Researcher: This site on a Microbacteriaceae glutaminase mixes arginines and aspartates with tryptophan, valines and exposed backbone. How does a nanobody satisfy the polar groups while covering the greasy ones?

The target sequence is: MDETPSEQVRRLVARSIEALEAQNVHDEALGVMREPRGFSVFKTAPMIVPAGRAWRLGVLLVDRSGGVYETGDVTRAIEPLRAVTNRSAEAEARRDDRRAAARGKFPEGEVVNHRYAPLALDDESLAAGSGPLEVRDGAVVVHWDRSSPGRGVSTLDRYLADRVSVLTLD

The starting nanobody is: QVQLQESGGGLVQPGGSLRLSCAASGDIDSILEAGWYRQSPGKQRELVATIRDQDRIVHVYSVKGRFTISRENAKNAWYLQMNSLKPEDTGVYYCHALGDNGKFSWGQGTQVTVSS

Co-folded model of the target and the binder:
């Protein structure tokens, strides 16, 4: 009797959580952007608010409850350093994210994940492809190189083992 | 974009050591993780070591206690110290950077051969 893809994911995620907890590996914050509210002089600034915690395992986020997410953007809850050169719109957007995280109720310097996406982990979703996850020859695989999808493919088993092993001591 | 260049590969006897270097240029402020992958003949690329540098904090991760990664922020460089090398460590070693937008940048690779 073979394990279903959904059962495979749950088992491998549980194994990863156990290993990470056993060594008290530092997790990261999850956050959600709160849009500005109010009018005129009463308008609040953009803020990233806390929404939980997860370990970032490359292209995956794994929370302590077994939730799995595709990573989005990452920022830090610390006021950006004073600019000394002109910056692109992209660079300024990154500084805005840092400011929004700094306004949140995170520890100073906390790494904050935002714009991440929950992954559907039922058998039908995995068979059709769930973010970077899909089923190949009865095993769940991860497409971990978003810039070159054909280059970076691993079984979920290998992927999680590798990402956990570099976060834990031998 | 981030441009990466590896150096330090070569031929070494089993039990020997090598130190790989990766130099980064371009949009270095976007780098969230830095590290090394390797590709052995006939295999897929695999993660060897990664370091998360959230300013000047260096997180050192090792593979089975033989490899140590480090980062030198002043030079925008990171290193892989490889000790007690074995023939199965033979392959092309790629430095990589993961940006804060989830995109990877890769070097061209440097050959490491552990033989005789």

Modeller: Initially, binder Glu33 pairs with target Arg56 and Arg163, the framework covers target Trp144 and Val166, and CDR3 bonds to the backbone of target Val74. All structures and binding outcomes here are computed, not measured. Numbering is sequential along each chain, without an antibody scheme.

Researcher: What does p.Glu33Asp do in CDR1?

Modeller: It brings a large predicted loss. Glutamate bridges two target arginines, while the aspartate variant cannot be placed reliably. The charge is unchanged, so reach probably matters.

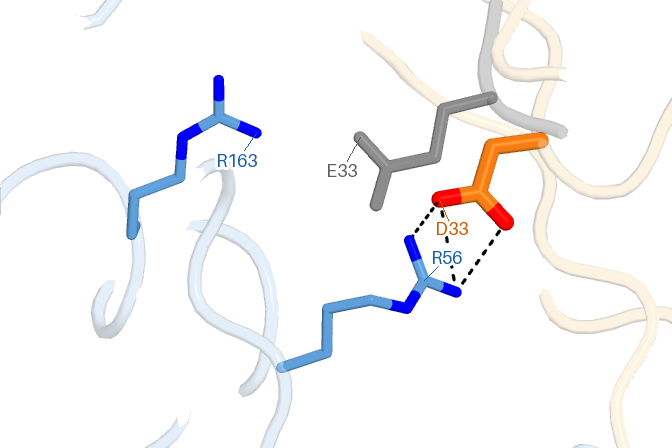
The p.Glu33Asp swap is shown near target Arg56 and Arg163, with the old side chain gray, the new orange and target residues blue. Throughout, dashed lines are the polar contacts of just the one model drawn; some don't hold up in repeat predictions, and the text doesn't count them.

Researcher: And p.Gln54Asp/p.Gly102Ser/p.Lys103Arg, across CDR2 and CDR3?

Modeller: The modelled interface improves, and this becomes the working design. Ser102 hydrogen-bonds to target Thr71 and the Gly72 backbone, which glycine only grazed. Asp54 gives up packing against target Arg76, and Arg103 brushes target Ser147. Serine's hydroxyl plausibly helps, but three swaps and a shifted pose prevent assigning credit.

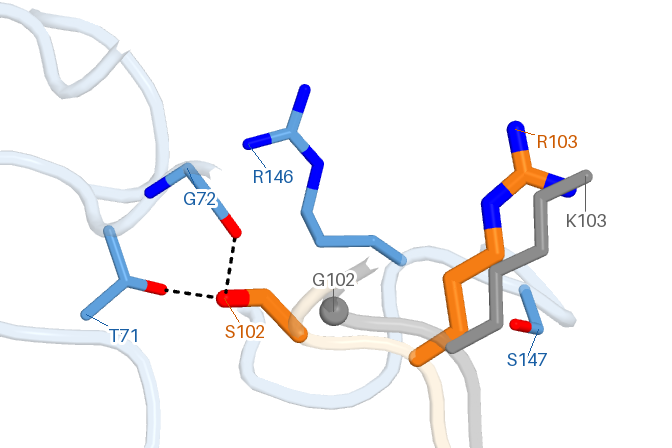
Swaps p.Gly102Ser/p.Lys103Arg appear with target Thr71, Gly72, Arg146 and Ser147.

Researcher: What about p.Asp27Ser/p.Leu98Phe/p.Asn101Ile, in CDR1 and CDR3?

Modeller: The calculation strongly disfavors it. Phe98 gains packing against target Arg56, Thr71 and Val74, and Ile101 against target Arg94. However, the binder shifts, and its positions 27 and 100 both lose salt bridges to that Arg94. The new contacts apparently cannot compensate.

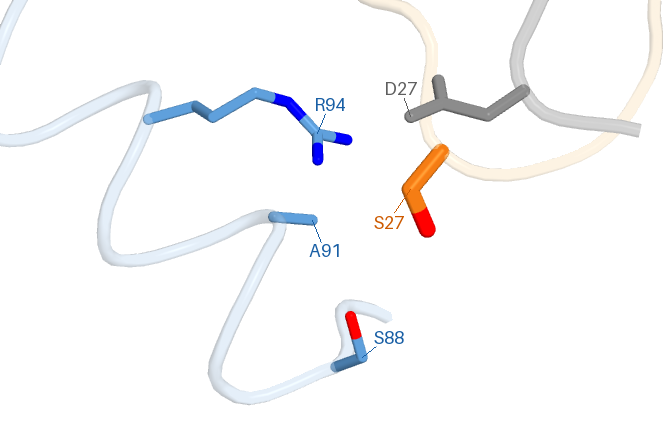
The p.Asp27Ser swap is drawn with target Ser88, Ala91 and Arg94.

Researcher: How does p.Glu33Met fare?

Modeller: The predicted effect is strongly negative. Methionine has length but no charge to pair with target Arg163, and no dependable binding arrangement emerges. Together with the aspartate result, this suggests the position needs both properties.

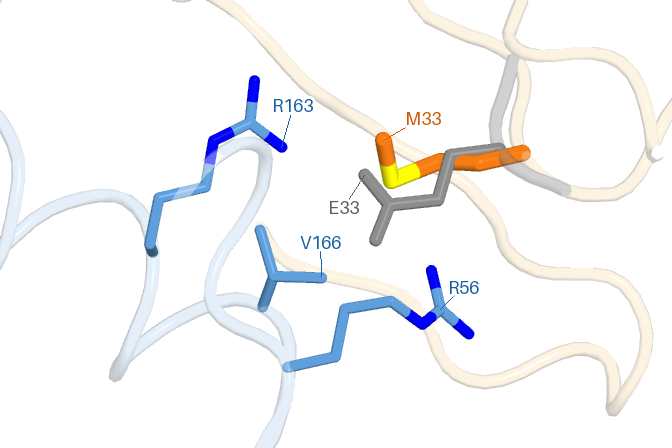
The p.Glu33Met variant is overlaid on the earlier pose beside target Arg56, Arg163 and Val166.

Researcher: And its neighbour, p.Leu32Tyr?

Modeller: The prediction is essentially unchanged, so leucine stays. Tyrosine extends the packing from target Val74 to Arg56, but the pose moves. Binder Asp53 loses its salt bridge to target Arg76, and binder Asp100 its backbone bond to target Val74, perhaps cancelling any benefit.

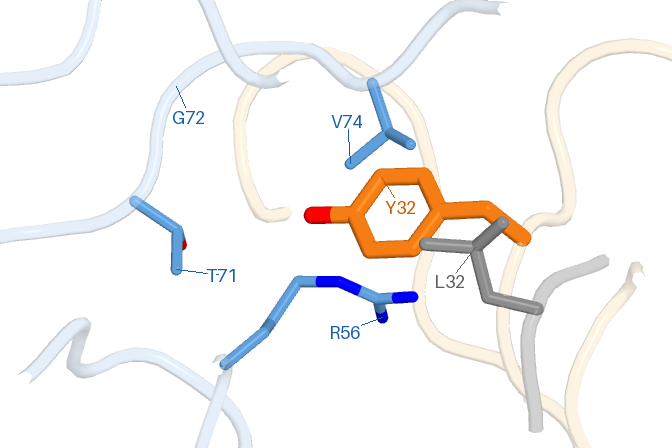
The p.Leu32Tyr swap appears among target Arg56, Thr71, Gly72 and Val74.

Researcher: What follows from p.Ile57Pro/p.Asp100Thr?

Modeller: A predicted gain, and both swaps join the working design. In CDR3, Thr100 keeps the backbone bond to target Val74 but surrenders the salt bridge to target Arg94, against which binder Ser30 now rests. CDR2 position 57 makes no lasting contact either way. These contacts do not readily explain the gain.

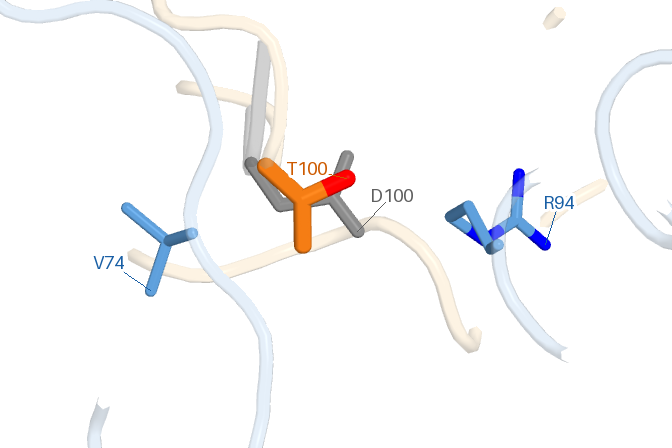
The p.Asp100Thr swap is shown with target Val74 and Arg94.

Researcher: What does reversing a CDR2 charge with p.Arg52Glu do?

Modeller: The modelled interface deteriorates sharply. Arg52 pairs with target Glu28 while lying near the like charge of target Arg56. Glutamate might be repelled by that Glu28, but its placement is too uncertain to establish a cause.

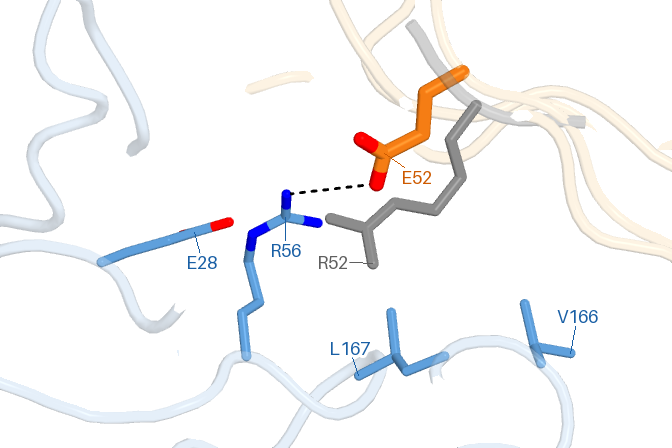
The p.Arg52Glu swap appears with target Glu28, Arg56, Val166 and Leu167.

Researcher: How about p.Asp29Ser/p.Leu32Asn/p.Ser102Gln?

Modeller: That variant is heavily disfavored by the calculation. Ser29 gains hydrogen bonds to target Arg94, and Gln102 bonds to the target backbone at Thr71 and Gly72. Yet Asn32 lacks leucine's contact with target Arg56, and Thr100 loses its bond to target Val74. No single swap can be blamed.

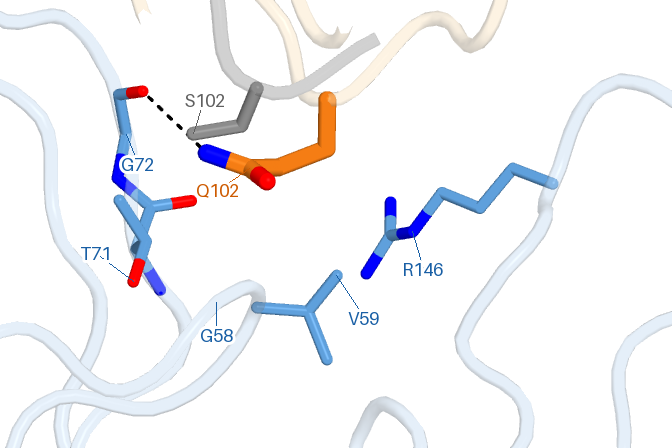
The p.Ser102Gln swap is drawn near target Val59, Thr71 and Gly72.

Researcher: And p.Asn101Arg alone, in CDR3?

Modeller: The predicted loss is large. Asparagine only skims target Asp73, whereas arginine forms a salt bridge with it but also approaches positive target Arg115. Neighbouring Thr100 and Ser102 lose their bonds to target Val74 and Thr71, suggesting that the new pairing disturbs the loop's fit.

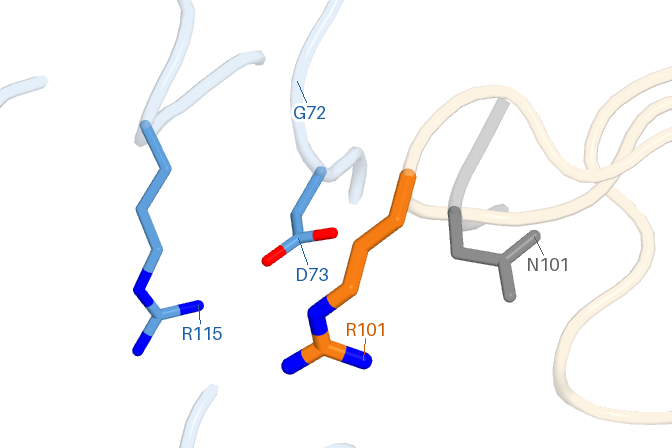
The p.Asn101Arg swap appears with target Gly72, Asp73 and Arg115.

Researcher: What happens with p.Asp29Ser/p.Val58Tyr?

Modeller: The computed effect is about neutral, and neither swap is kept. Ser29 hydrogen-bonds to target Arg94, and CDR2 Tyr58 covers target Ser165 as well as Val166. Meanwhile, binder Arg52 loses both its pairing with target Glu28 and its proximity to target Arg56.

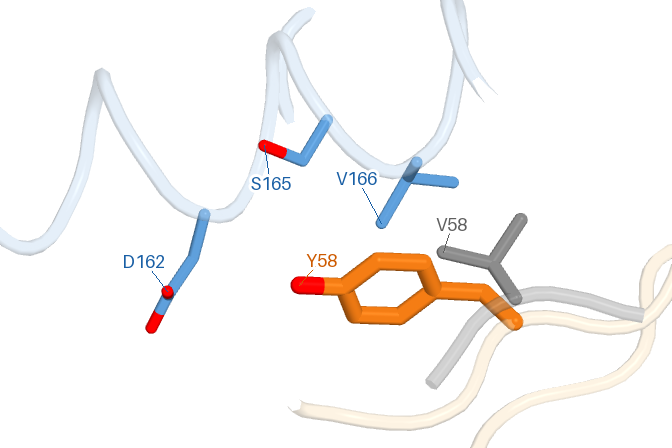
The p.Val58Tyr swap is shown beside target Asp162, Ser165 and Val166.

Researcher: And p.Asn101His/p.Arg103Thr?

Modeller: Its predicted effect is strongly negative. His101 bonds to target Gly72 and Asp73, but Thr103 drops arginine's hydrogen bond to the target Arg146 backbone. The binder's bonds to target Val74 and Thr71 disappear again, so tighter contact at 101 may come at its neighbours' expense.

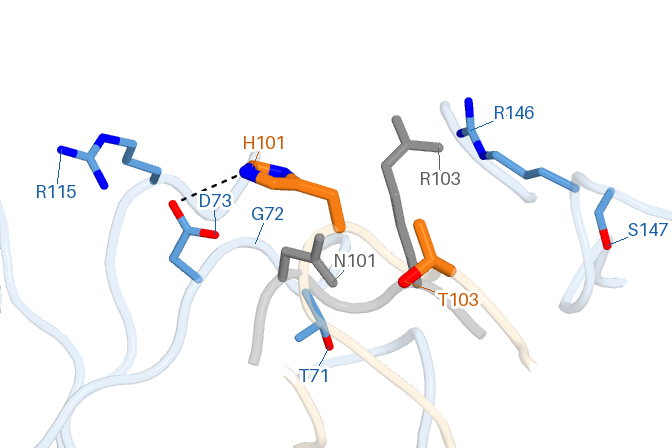
Swaps p.Asn101His/p.Arg103Thr appear with target Gly72, Asp73 and Arg146.

Researcher: What of p.Arg52Tyr/p.Arg56Lys/p.Arg103Lys?

Modeller: The modelled interface deteriorates greatly. Beforehand, binder Arg52 pairs with target Glu28, binder Arg56 grazes target Leu167, and binder Arg103 bonds to target Arg146. The variant has no trustworthy pose, leaving the cause unresolved.

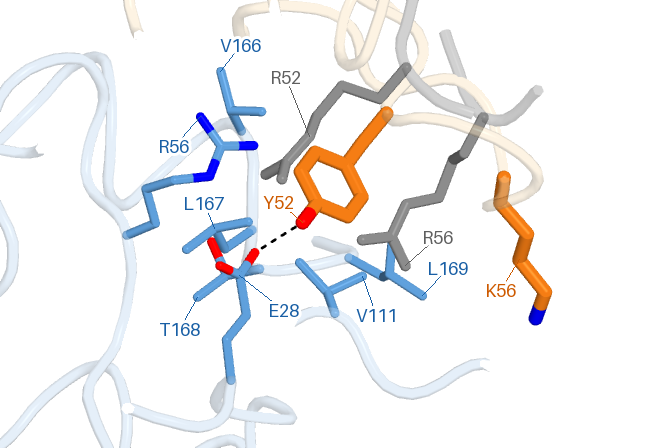
Binder swaps p.Arg52Tyr/p.Arg56Lys are drawn near target Glu28, Arg56 and Leu167.

Researcher: What does p.Val58Gly do in CDR2?

Modeller: It gives a large predicted gain and enters the working design. Glycine relinquishes most of valine's contact with target Val166, while framework Leu47 settles against target Asp162, Arg163 and Val166. Removing the side chain may let the framework sit closer to this helix. Since tyrosine was tolerated in a paired swap, backbone freedom may matter more than size alone.

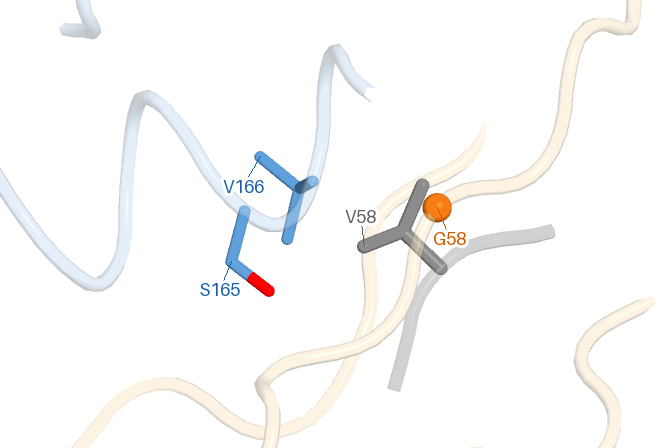
The p.Val58Gly swap appears beside target Ser165 and Val166.

Researcher: How does p.Asp27Thr/p.Leu32His compare?

Modeller: It comes out about level in the calculation and is not retained. His32 covers target Arg56 and Val74 as leucine does. Thr27 loses the salt bridge to target Arg94, but binder Asp29 takes it up, apparently compensating.

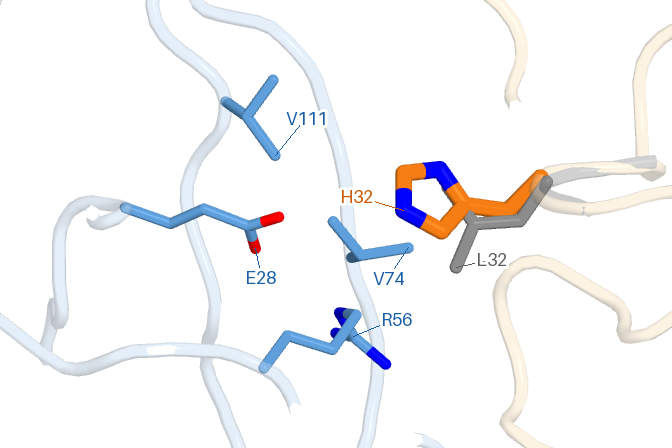
The p.Leu32His swap is shown with target Glu28, Arg56, Val74 and Val111.

Researcher: And p.Thr100Asp/p.Arg103Lys/p.Phe104Trp, all in CDR3?

Modeller: The calculation disfavors it. Asp100 pairs with target Arg94 and Arg98, and Lys103 with target Glu90, replacing bonds to the target backbone at Val74 and Arg146. Trp104 loses phenylalanine's hold on target Trp144, Asp145 and Ser147. The salt bridges seem a poor exchange.

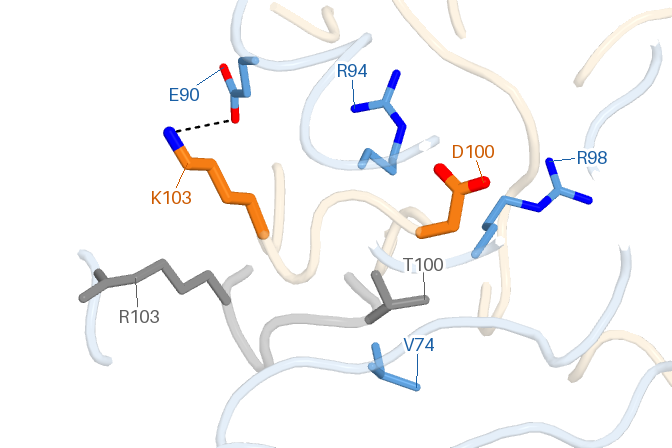
Swaps p.Thr100Asp/p.Arg103Lys appear with target Val74, Glu90, Arg94 and Arg98, the old binder overlaid on the new pose.

Researcher: What about p.Thr100Ile/p.Asn101Arg?

Modeller: The predicted effect is negative. Arg101 again pairs with target Asp73 near target Arg115, while Ile100 lacks the backbone bond to target Val74. Arginine alone also broke that bond, so isoleucine need not be responsible.

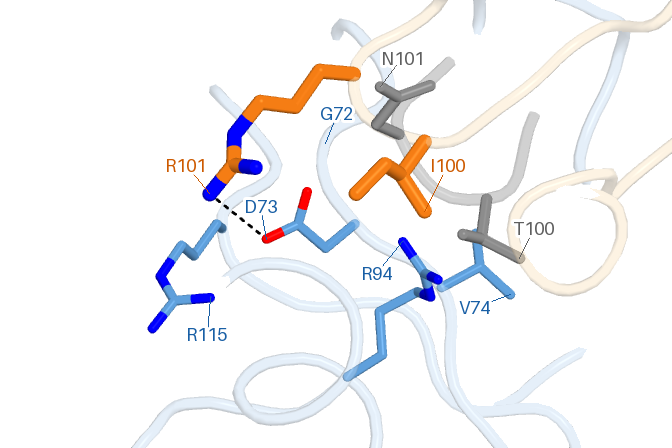
Swaps p.Thr100Ile/p.Asn101Arg are drawn with target Asp73, Val74 and Arg115.

Researcher: And p.Arg52Asp?

Modeller: The prediction hardly moves, so arginine stays. In this working design Arg52 rests against target Leu167, without the earlier bridge to target Glu28. Aspartate makes no stable contact, while binder Asp54 gains a salt bridge to target Arg76. The contrast with glutamate may reflect the changed surroundings.

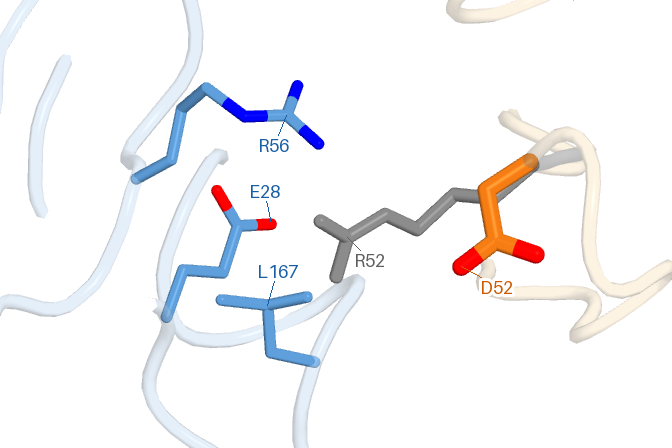
The p.Arg52Asp swap appears with target Glu28, Arg56 and Leu167.

Researcher: Which design is best overall?

Modeller: The one carrying p.Gln54Asp/p.Ile57Pro/p.Val58Gly/p.Asp100Thr/p.Gly102Ser/p.Lys103Arg, a large predicted gain over the start, with a confidently modelled interface.

Its sequence is: QVQLQESGGGLVQPGGSLRLSCAASGDIDSILEAGWYRQSPGKQRELVATIRDDDRPGHVYSVKGRFTISRENAKNAWYLQMNSLKPEDTGVYYCHALGTNSRFSWGQGTQVTVSS

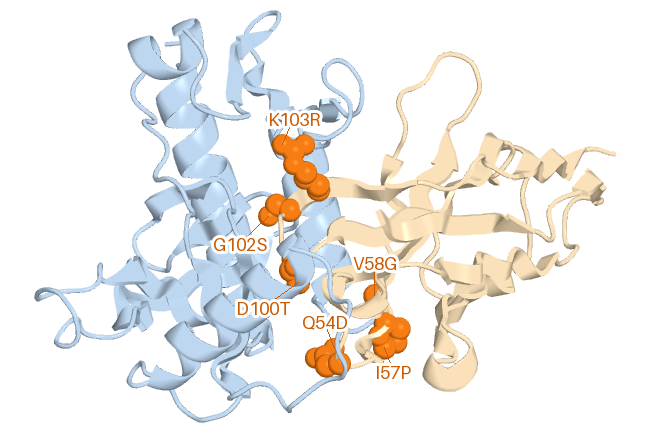
The whole complex shows the target in pale blue and the binder in pale orange, with changed side chains as orange spheres.

Researcher: What does this target want from a binder?

Modeller: The predictions favor glutamate at binder position 33, reaching target Arg163, and glycine at 58, with hydrophobic Leu47 against the helix bearing target Val166. Aromatic Tyr37, Phe104 and Trp106 cover target Trp144, while a CDR1 acid meets target Arg94. In CDR3, they favor Thr100, small polar Ser102 and Arg103, bonding to the target backbone at Val74, Gly72 and Arg146 respectively. Binder position 32 accepts leucine or an aromatic ring.

They disfavor shortening or neutralizing binder Glu33, and every variant that enlarges Asn101. Replacing Arg52 appears to depend on context. New salt bridges or extra packing bring no predicted gain here when CDR3 loses its existing hydrogen bonds.